# A minibinder against a SnoaL-like domain protein

The binder covered a patch of helix and neighbouring strand on its target, a SnoaL-like domain-containing protein from Gammaproteobacteria. The helix offered a phenylalanine among charged and polar side chains, while the strand offered a tyrosine, aliphatic side chains and backbone available for hydrogen bonding. All structures, and the effect of every substitution, were predicted by computation rather than measured.

Target sequence: MKKLIMICCVFSAVSCTVNNEDDLNKFEIQKLYRLYVNDFIANDFESIASYFDTPVELKSFNDIAETNEDVIRFFKDFKANIQEGYAYSVIDYISVTNINDDTYLLCADYSRFDNNDKLLFEGRTHYVYINTSDGWKINSLEPKDRSTDVPCVLK

Starting binder, 94 residues: NNINYAFEAMSLEEIEEAFEEAMEKGPESALSFFIQLAIKIQEEPDMERKEEKAELALELLDRVPPEDLDPELRAIFKESFEDNLKYARRELAQ

The two are predicted to dock like this:
Amino acid sequence: MKKLIMICCVFSAVSCTVNNEDDLNKFEIQKLYRLYVNDFIANDFESIASYFDTPVELKSFNDIAETNEDVIRFFKDFKANIQEGYAYSVIDYISVTNINDDTYLLCADYSRFDNNDKLLFEGRTHYVYINTSDGWKINSLEPKDRSTDVPCVLK
Amino acid sequence: NNINYAFEAMSLEEIEEAFEEAMEKGPESALSFFIQLAIKIQEEPDMERKEEKAELALELLDRVPPEDLDPELRAIFKESFEDNLKYARRELAQ
Repeated sequence: MKKLIMICCVFSAVSCTVNNEDDLNKFEIQKLYRLYVNDFIANDFESIASYFDTPVELKSFNDIAETNEDVIRFFKDFKANIQEGYAYSVIDYISVTNINDDTYLLCADYSRFDNNDKLLFEGRTHYVYINTSDGWKINSLEPKDRSTDVPCVLK
Repeated sequence: NNINYAFEAMSLEEIEEAFEEAMEKGPESALSFFIQLAIKIQEEPDMERKEEKAELALELLDRVPPEDLDPELRAIFKESFEDNLKYARRELAQ
């Protein structure tokens, strides 16, 4: 017991002062992403829009959502055309990378299932989070090809 | 202050010992422990190690008294560890 504490304290003194704020930001962003996924599952479109900073770039959909109402419309249309039988998502991988003081890239690998736990879809999406006066918000969303694009976690 | 854990190199026994020490230090230290554990389990590329660590993480989370961890954060950690466990088991079953 005591030996483990002493080892951890030494590592903490060297590492934590440099990366502590970065770790807190990464955790906060991952928390916000999980909350967003939960609201997506629940079709809570008003709450979904609250995670975005408008205008937001909806890459690969060839669109910019100028307002909260635009974000709501986008997700309503997306959910109406989602995989038949969609019931829930599992977040398979997340990586969060600092780009600069006010910007992080979140890469998520996720899987969609029906009510019988049948796998319906495996996806990958890049989200750009920016630091706003209201906290971290999504400013860009870009779907990726999970089979061919760079994976969220490199082996 | 905050301890930087090398969870990728720690045995399950070492992780549990680190949890007990973090809990003895108080809720802020316990929170730092779970934040780091959640990040490292999420990033773990080996599915057998991910499964083992996610199972342990869920057991440790259940041992935190309700007053020592905000319910929203508890739910977030639980969801993270459960997702990692589900994914790891799915990959290992193939």

At the start, binder helices 2 and 4 made most of the interface. Binder Ile35, Leu73 and Phe77 gathered around target Phe27, while binder Gln42 and Asp83 each reached both target Arg34 and the strand from Val90 to Ile94. Each design was made from, and compared with, the best sequence so far, called the parent sequence.

## The helix–strand junction and the rim

The first design combined E17T and D83F. Binder Glu17, in helix 1, had no lasting contact with the target. Binder Asp83, in helix 4, formed a salt bridge with target Arg34, lay against Val90 and hydrogen-bonded to the Ile91 backbone. When the pair was introduced, predicted binding was greatly weakened. The binder could no longer be placed reliably, so no new contacts could be read. The loss of the aspartate's polar bonds was a plausible cause, although this design alone could not separate the substitutions.

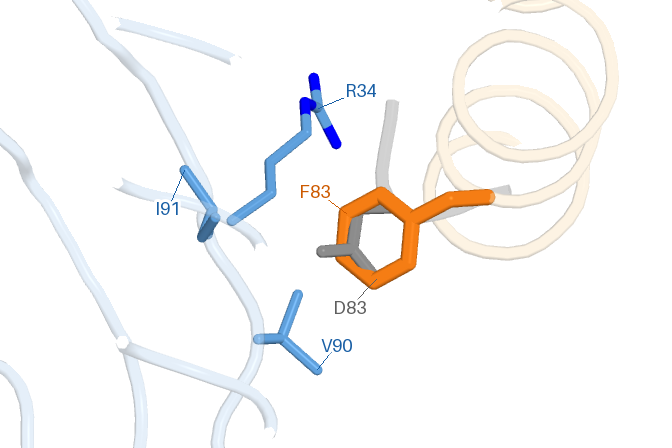
D83F beside target Arg34, Val90 and Ile91, with the old side chain in gray, the new one in orange and target residues in blue. Only one of the repeated predictions is pictured each time, with dashes for its possible hydrogen bonds; only those that persist from model to model count as bonds in the text.

S32N changed binder Ser32, a helix 2 residue without a consistent target partner. Given this substitution, predicted binding stayed about level. The asparagine found no stable partner either, which probably explained the indifference, and the parent sequence was kept.

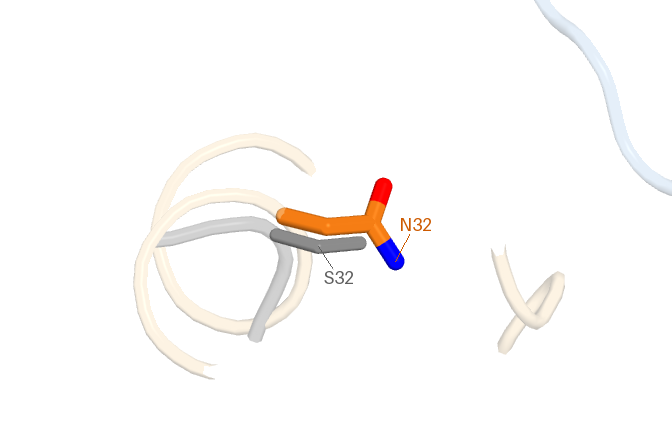
S32N, with no target residue near enough to be drawn.

The binder was next altered by D83F alone, replacing the aspartate that touched target Arg34, Val90 and Ile91. Its modelled grip was thereby loosened drastically, again with no reliable placement. This substitution was therefore sufficient for a large loss. Phenylalanine's side chain cannot make the aspartate's hydrogen bonds, and its ring was probably too bulky for this junction.

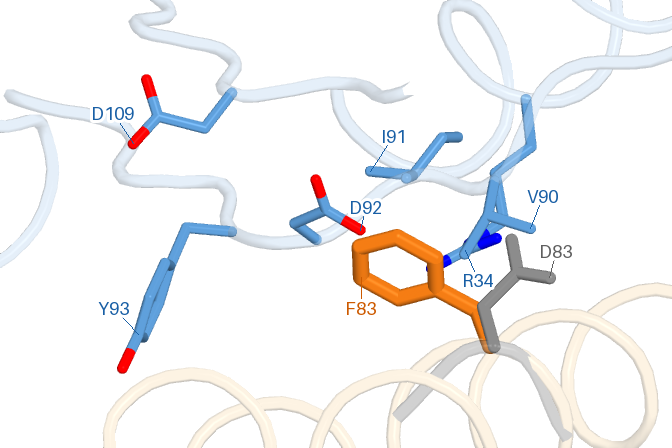
The D83F variant laid onto the parent's pose, among target Arg34, Val90, Ile91, Asp92, Tyr93 and Asp109.

N2L replaced binder Asn2, an N-terminal loop residue that grazed target Asn20. The variant's predicted grip neither tightened nor loosened appreciably, and it was not carried forward. The leucine made no lasting contact, suggesting that the original one had contributed little.

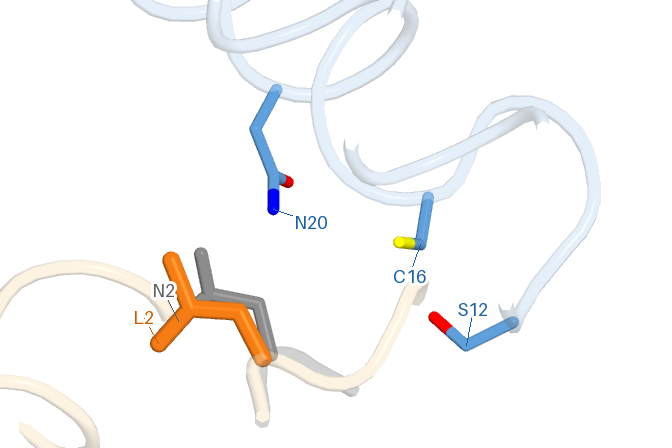
N2L near target Ser12, Cys16 and Asn20.

## The aromatic patches

F77A shortened binder Phe77, which rested against target Phe27 from helix 4. The modelled complex suggested that this loosened binding greatly versus the parent sequence. The alanine did not keep hold of the target, and the binder shifted. A methyl group probably could not replace the nonpolar surface with which the ring had covered Phe27.

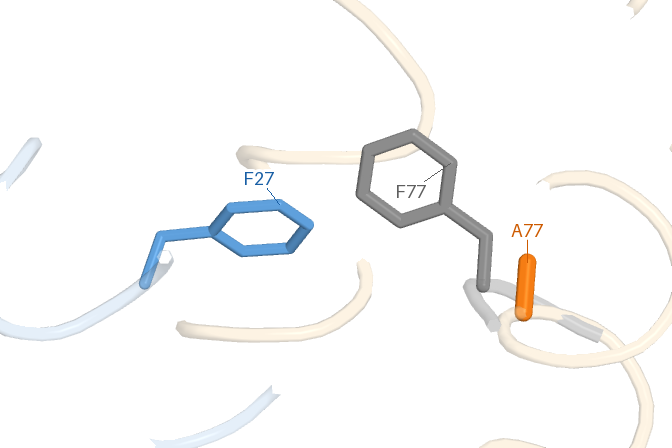
F77A opposite target Phe27.

I76F and Y87R came together in helix 4. Binder Ile76 had lain against target Lys31, Arg34 and Leu35, and binder Tyr87 against target Asp92 and Tyr93. When both were introduced, computed binding was much weakened. In a shifted pose, the new phenylalanine no longer touched Arg34, and the new arginine formed a salt bridge with Asp92 but left Tyr93. Binder Asp83 also lost its strand contacts. The added salt bridge apparently did not offset these losses, but neither substitution could be blamed individually.

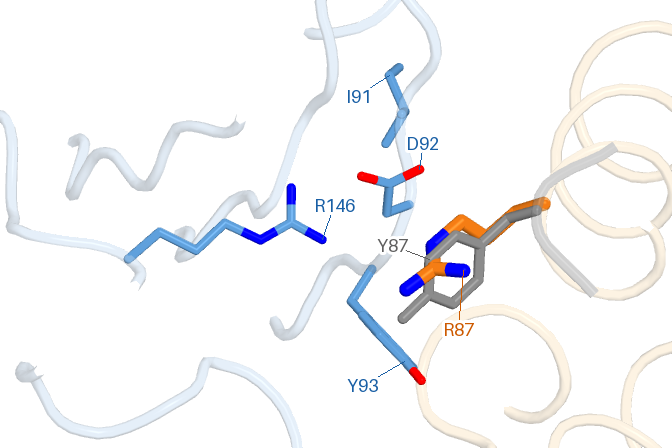
Y87R with target Ile91, Asp92, Tyr93 and Arg146.

## The N-terminal edge

I3L exchanged binder Ile3, a loop residue with no regular target contact, for its isomer. Predicted binding stayed roughly level, and the parent sequence remained. The leucine was equally unengaged, so the branching of this side chain seemed to matter little.

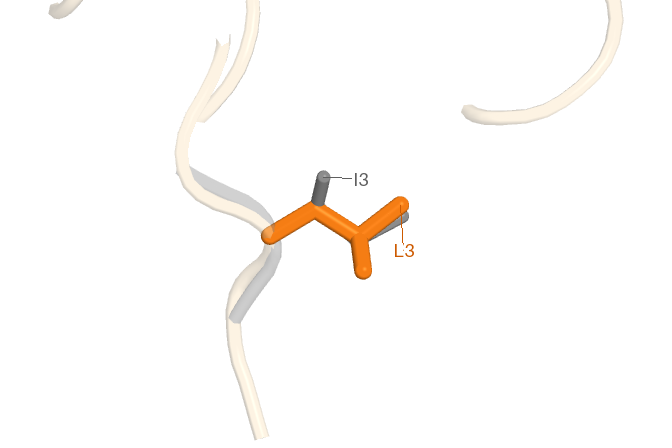
I3L, with the old binder laid onto the new pose and no target residue within drawing range.

The binder was then altered by N2L and K25Y. Its Asn2 had brushed target Asn20, while its Lys25, in helix 1, had no steady partner. The predicted grip was loosened. The pose moved, with the leucine skimming target Thr17, Val18 and Asn19 and the tyrosine remaining unengaged. Because N2L alone had been neutral, K25Y or the combination was the likely cause, though the contacts did not show why.

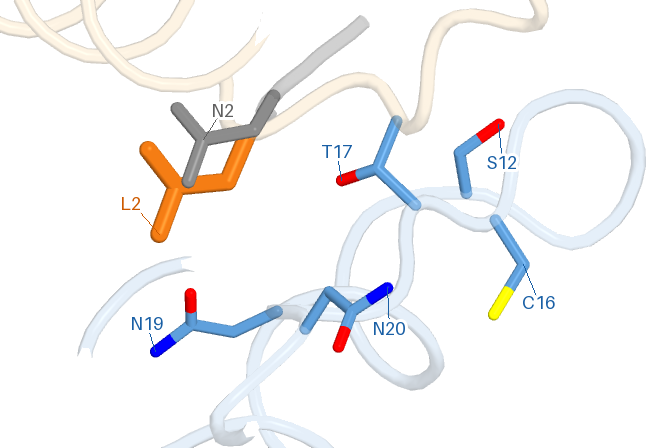
N2L near target Ser12, Cys16, Thr17, Asn19 and Asn20.

## Along the target strand

E44D shortened binder Glu44, a loop residue just beyond helix 2 that lightly touched target Tyr93. The variant's predicted grip tightened, and it became the parent sequence. The aspartate touched Tyr93 just as lightly, so direct contact did not explain the gain. The pose shifted, and the shorter side chain may have changed how the loop seated the adjoining helices.

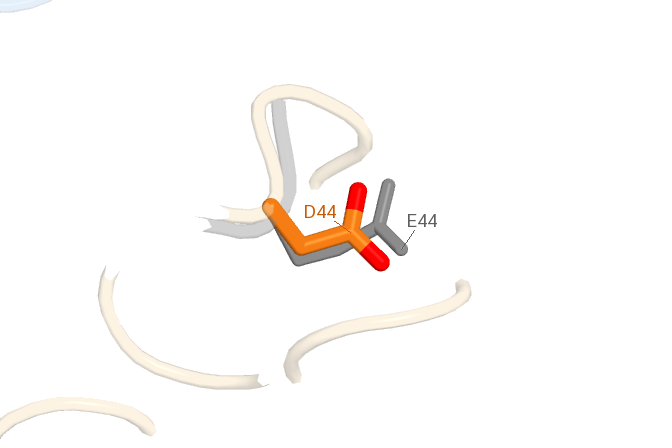
E44D, with the old binder laid onto the new pose and no target residue close enough to appear.

M47L replaced binder Met47 in helix 3, which in this parent only grazed target Tyr93. The modelled complex suggested far looser binding. The leucine had no stable target contact. Although binder Gln42 gained a hydrogen bond to target Arg34, binder Glu79 stopped resting against that arginine and binder Asp83 lost its bond to the target Ile91 backbone. A branched leucine may have fitted less well than flexible methionine, disturbing the interface indirectly.

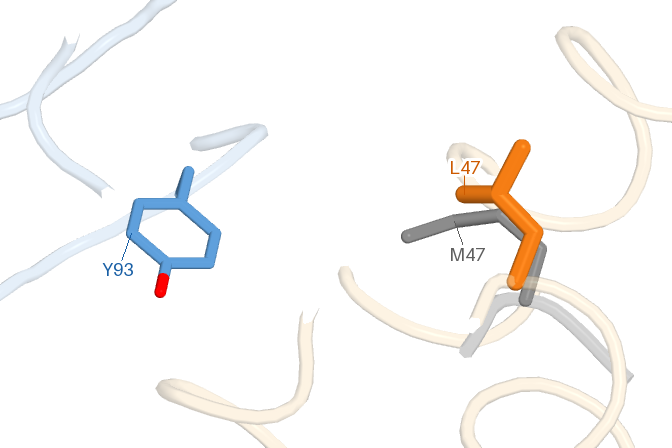
M47L beside target Tyr93.

E28R and Q42E both fell in helix 2, where binder Glu28 brushed target Met6 and binder Gln42 lay against target Tyr93 and Ile94. When they were introduced into the parent sequence, predicted binding was weakened. The new arginine only skimmed target Cys16 and Thr17. The new glutamate formed a salt bridge with target Arg34, touched Gln30 and made hydrogen bonds involving backbone at Tyr93 and Ile94. However, binder Asp83 lost its strand contacts, and binder Arg90 lost a salt bridge to target Glu122. Another acid competing for Arg34 may have unsettled helix 4, but neither substitution was tested alone.

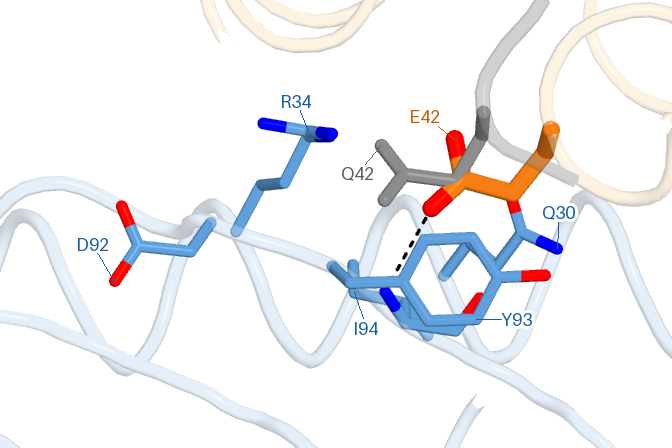
Q42E among target Gln30, Arg34, Asp92, Tyr93 and Ile94.

K86R changed binder Lys86, which leaned on target Val90 from helix 4. Given this substitution, predicted binding rose, and K86R joined E44D in the parent sequence. The arginine hydrogen-bonded to the target Ile91 backbone, which binder Asp83 released. As the pose shifted, binder Ile39 met target Lys26, binder Lys40 paired with target Asp23, and binder Gln42 hydrogen-bonded to target Gln30. Arginine's reach and multiple donors probably let helix 4 hold the strand while helix 2 settled against the target helix.

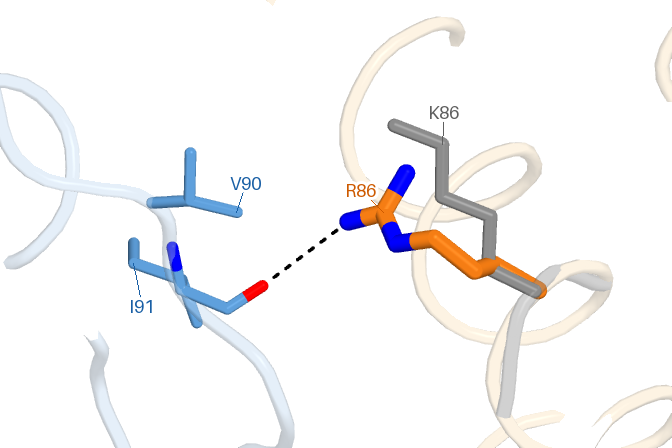
K86R with target Val90 and Ile91, the old binder laid onto the new pose.

## The N-terminal loop and the polar flanks

The binder was altered by N4L, at a loop asparagine that made glancing contact with target Asn19. Its expected grip was kept much as it was, and the substitution was not retained. The leucine found no lasting partner, so its added hydrophobic surface probably went unused.

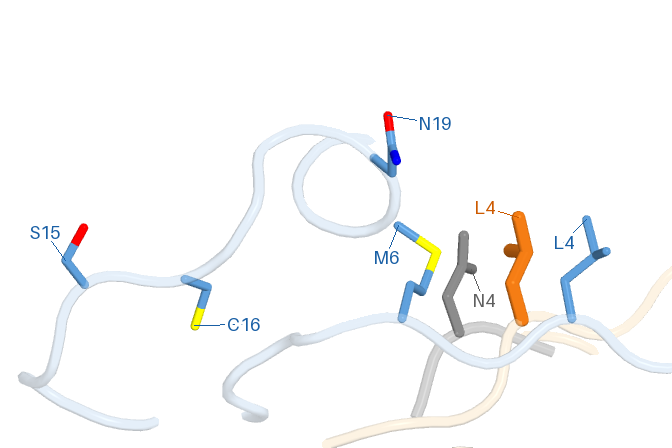
N4L near target Leu4, Met6, Ser15, Cys16 and Asn19.

I3N put a polar side chain at binder Ile3, which still had no consistent target contact. The variant's computed grip neither tightened nor loosened noticeably, leaving the parent sequence in place. Like leucine before it, asparagine stayed unengaged, consistent with a position outside the working interface.

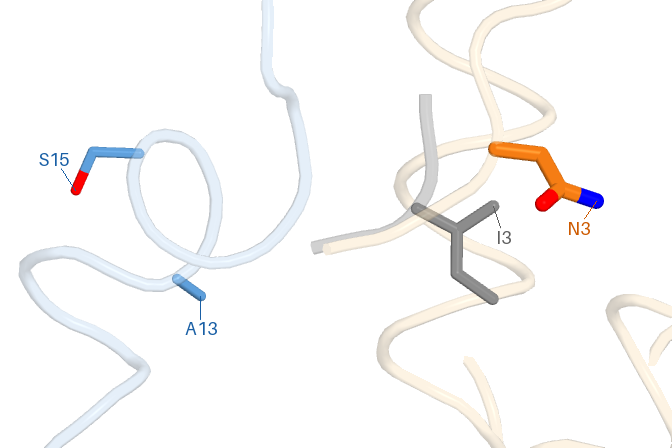
I3N near target Ala13 and Ser15.

S32N was paired with D83S. Binder Ser32 had no steady partner, and binder Asp83 now held only its salt bridge with target Arg34. The modelled complex suggested that the pair tightened binding, and both were carried forward. The asparagine hydrogen-bonded to target Asn20, and the new serine to Arg34. With binder Arg86 holding the strand, a small neutral polar residue apparently sufficed at position 83. S32N had been neutral in an earlier parent but made a new bond here, so the gain could not be assigned to either substitution.

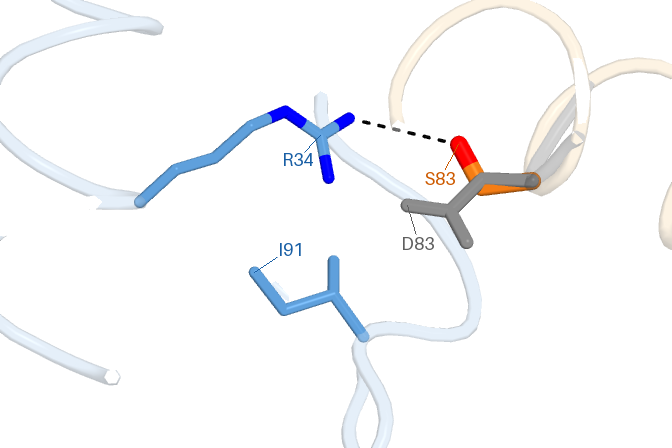
D83S with target Arg34 and Ile91.

## The whole interface

The best design carried S32N, E44D, D83S and K86R. It was predicted to bind far better than the starting binder, with a confidently modelled interface.

Final binder: NNINYAFEAMSLEEIEEAFEEAMEKGPESALNFFIQLAIKIQEDPDMERKEEKAELALELLDRVPPEDLDPELRAIFKESFESNLRYARRELAQ

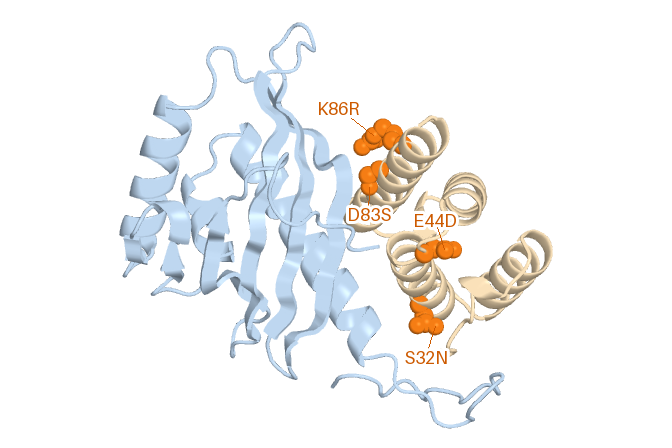
The final complex, with the target in pale blue, the binder in pale orange and side chains that differ from the start as orange spheres.

The predictions favored a nonpolar cover for target Phe27, supplied by binder Ile35, Ala38, Ile39, Ile76 and Phe77. Of these, only Phe77 was changed alone, and alanine could not replace it. Near target Tyr93, the favored designs kept binder Met47 and Tyr87 and had aspartate at loop position 44.

Around that core, they favored arginine at binder position 86 to reach the target Ile91 backbone, and a small polar residue at 83 facing target Arg34, which also paired with binder Glu79. Binder Asn32, Lys40 and Gln42 added polar contacts from helix 2.

They disfavored phenylalanine at binder position 83 and leucine at 47, and gave no reward for single substitutions at positions 2 to 4. New salt bridges did not rescue designs that lost the hydrogen bond to target Ile91 without replacing it.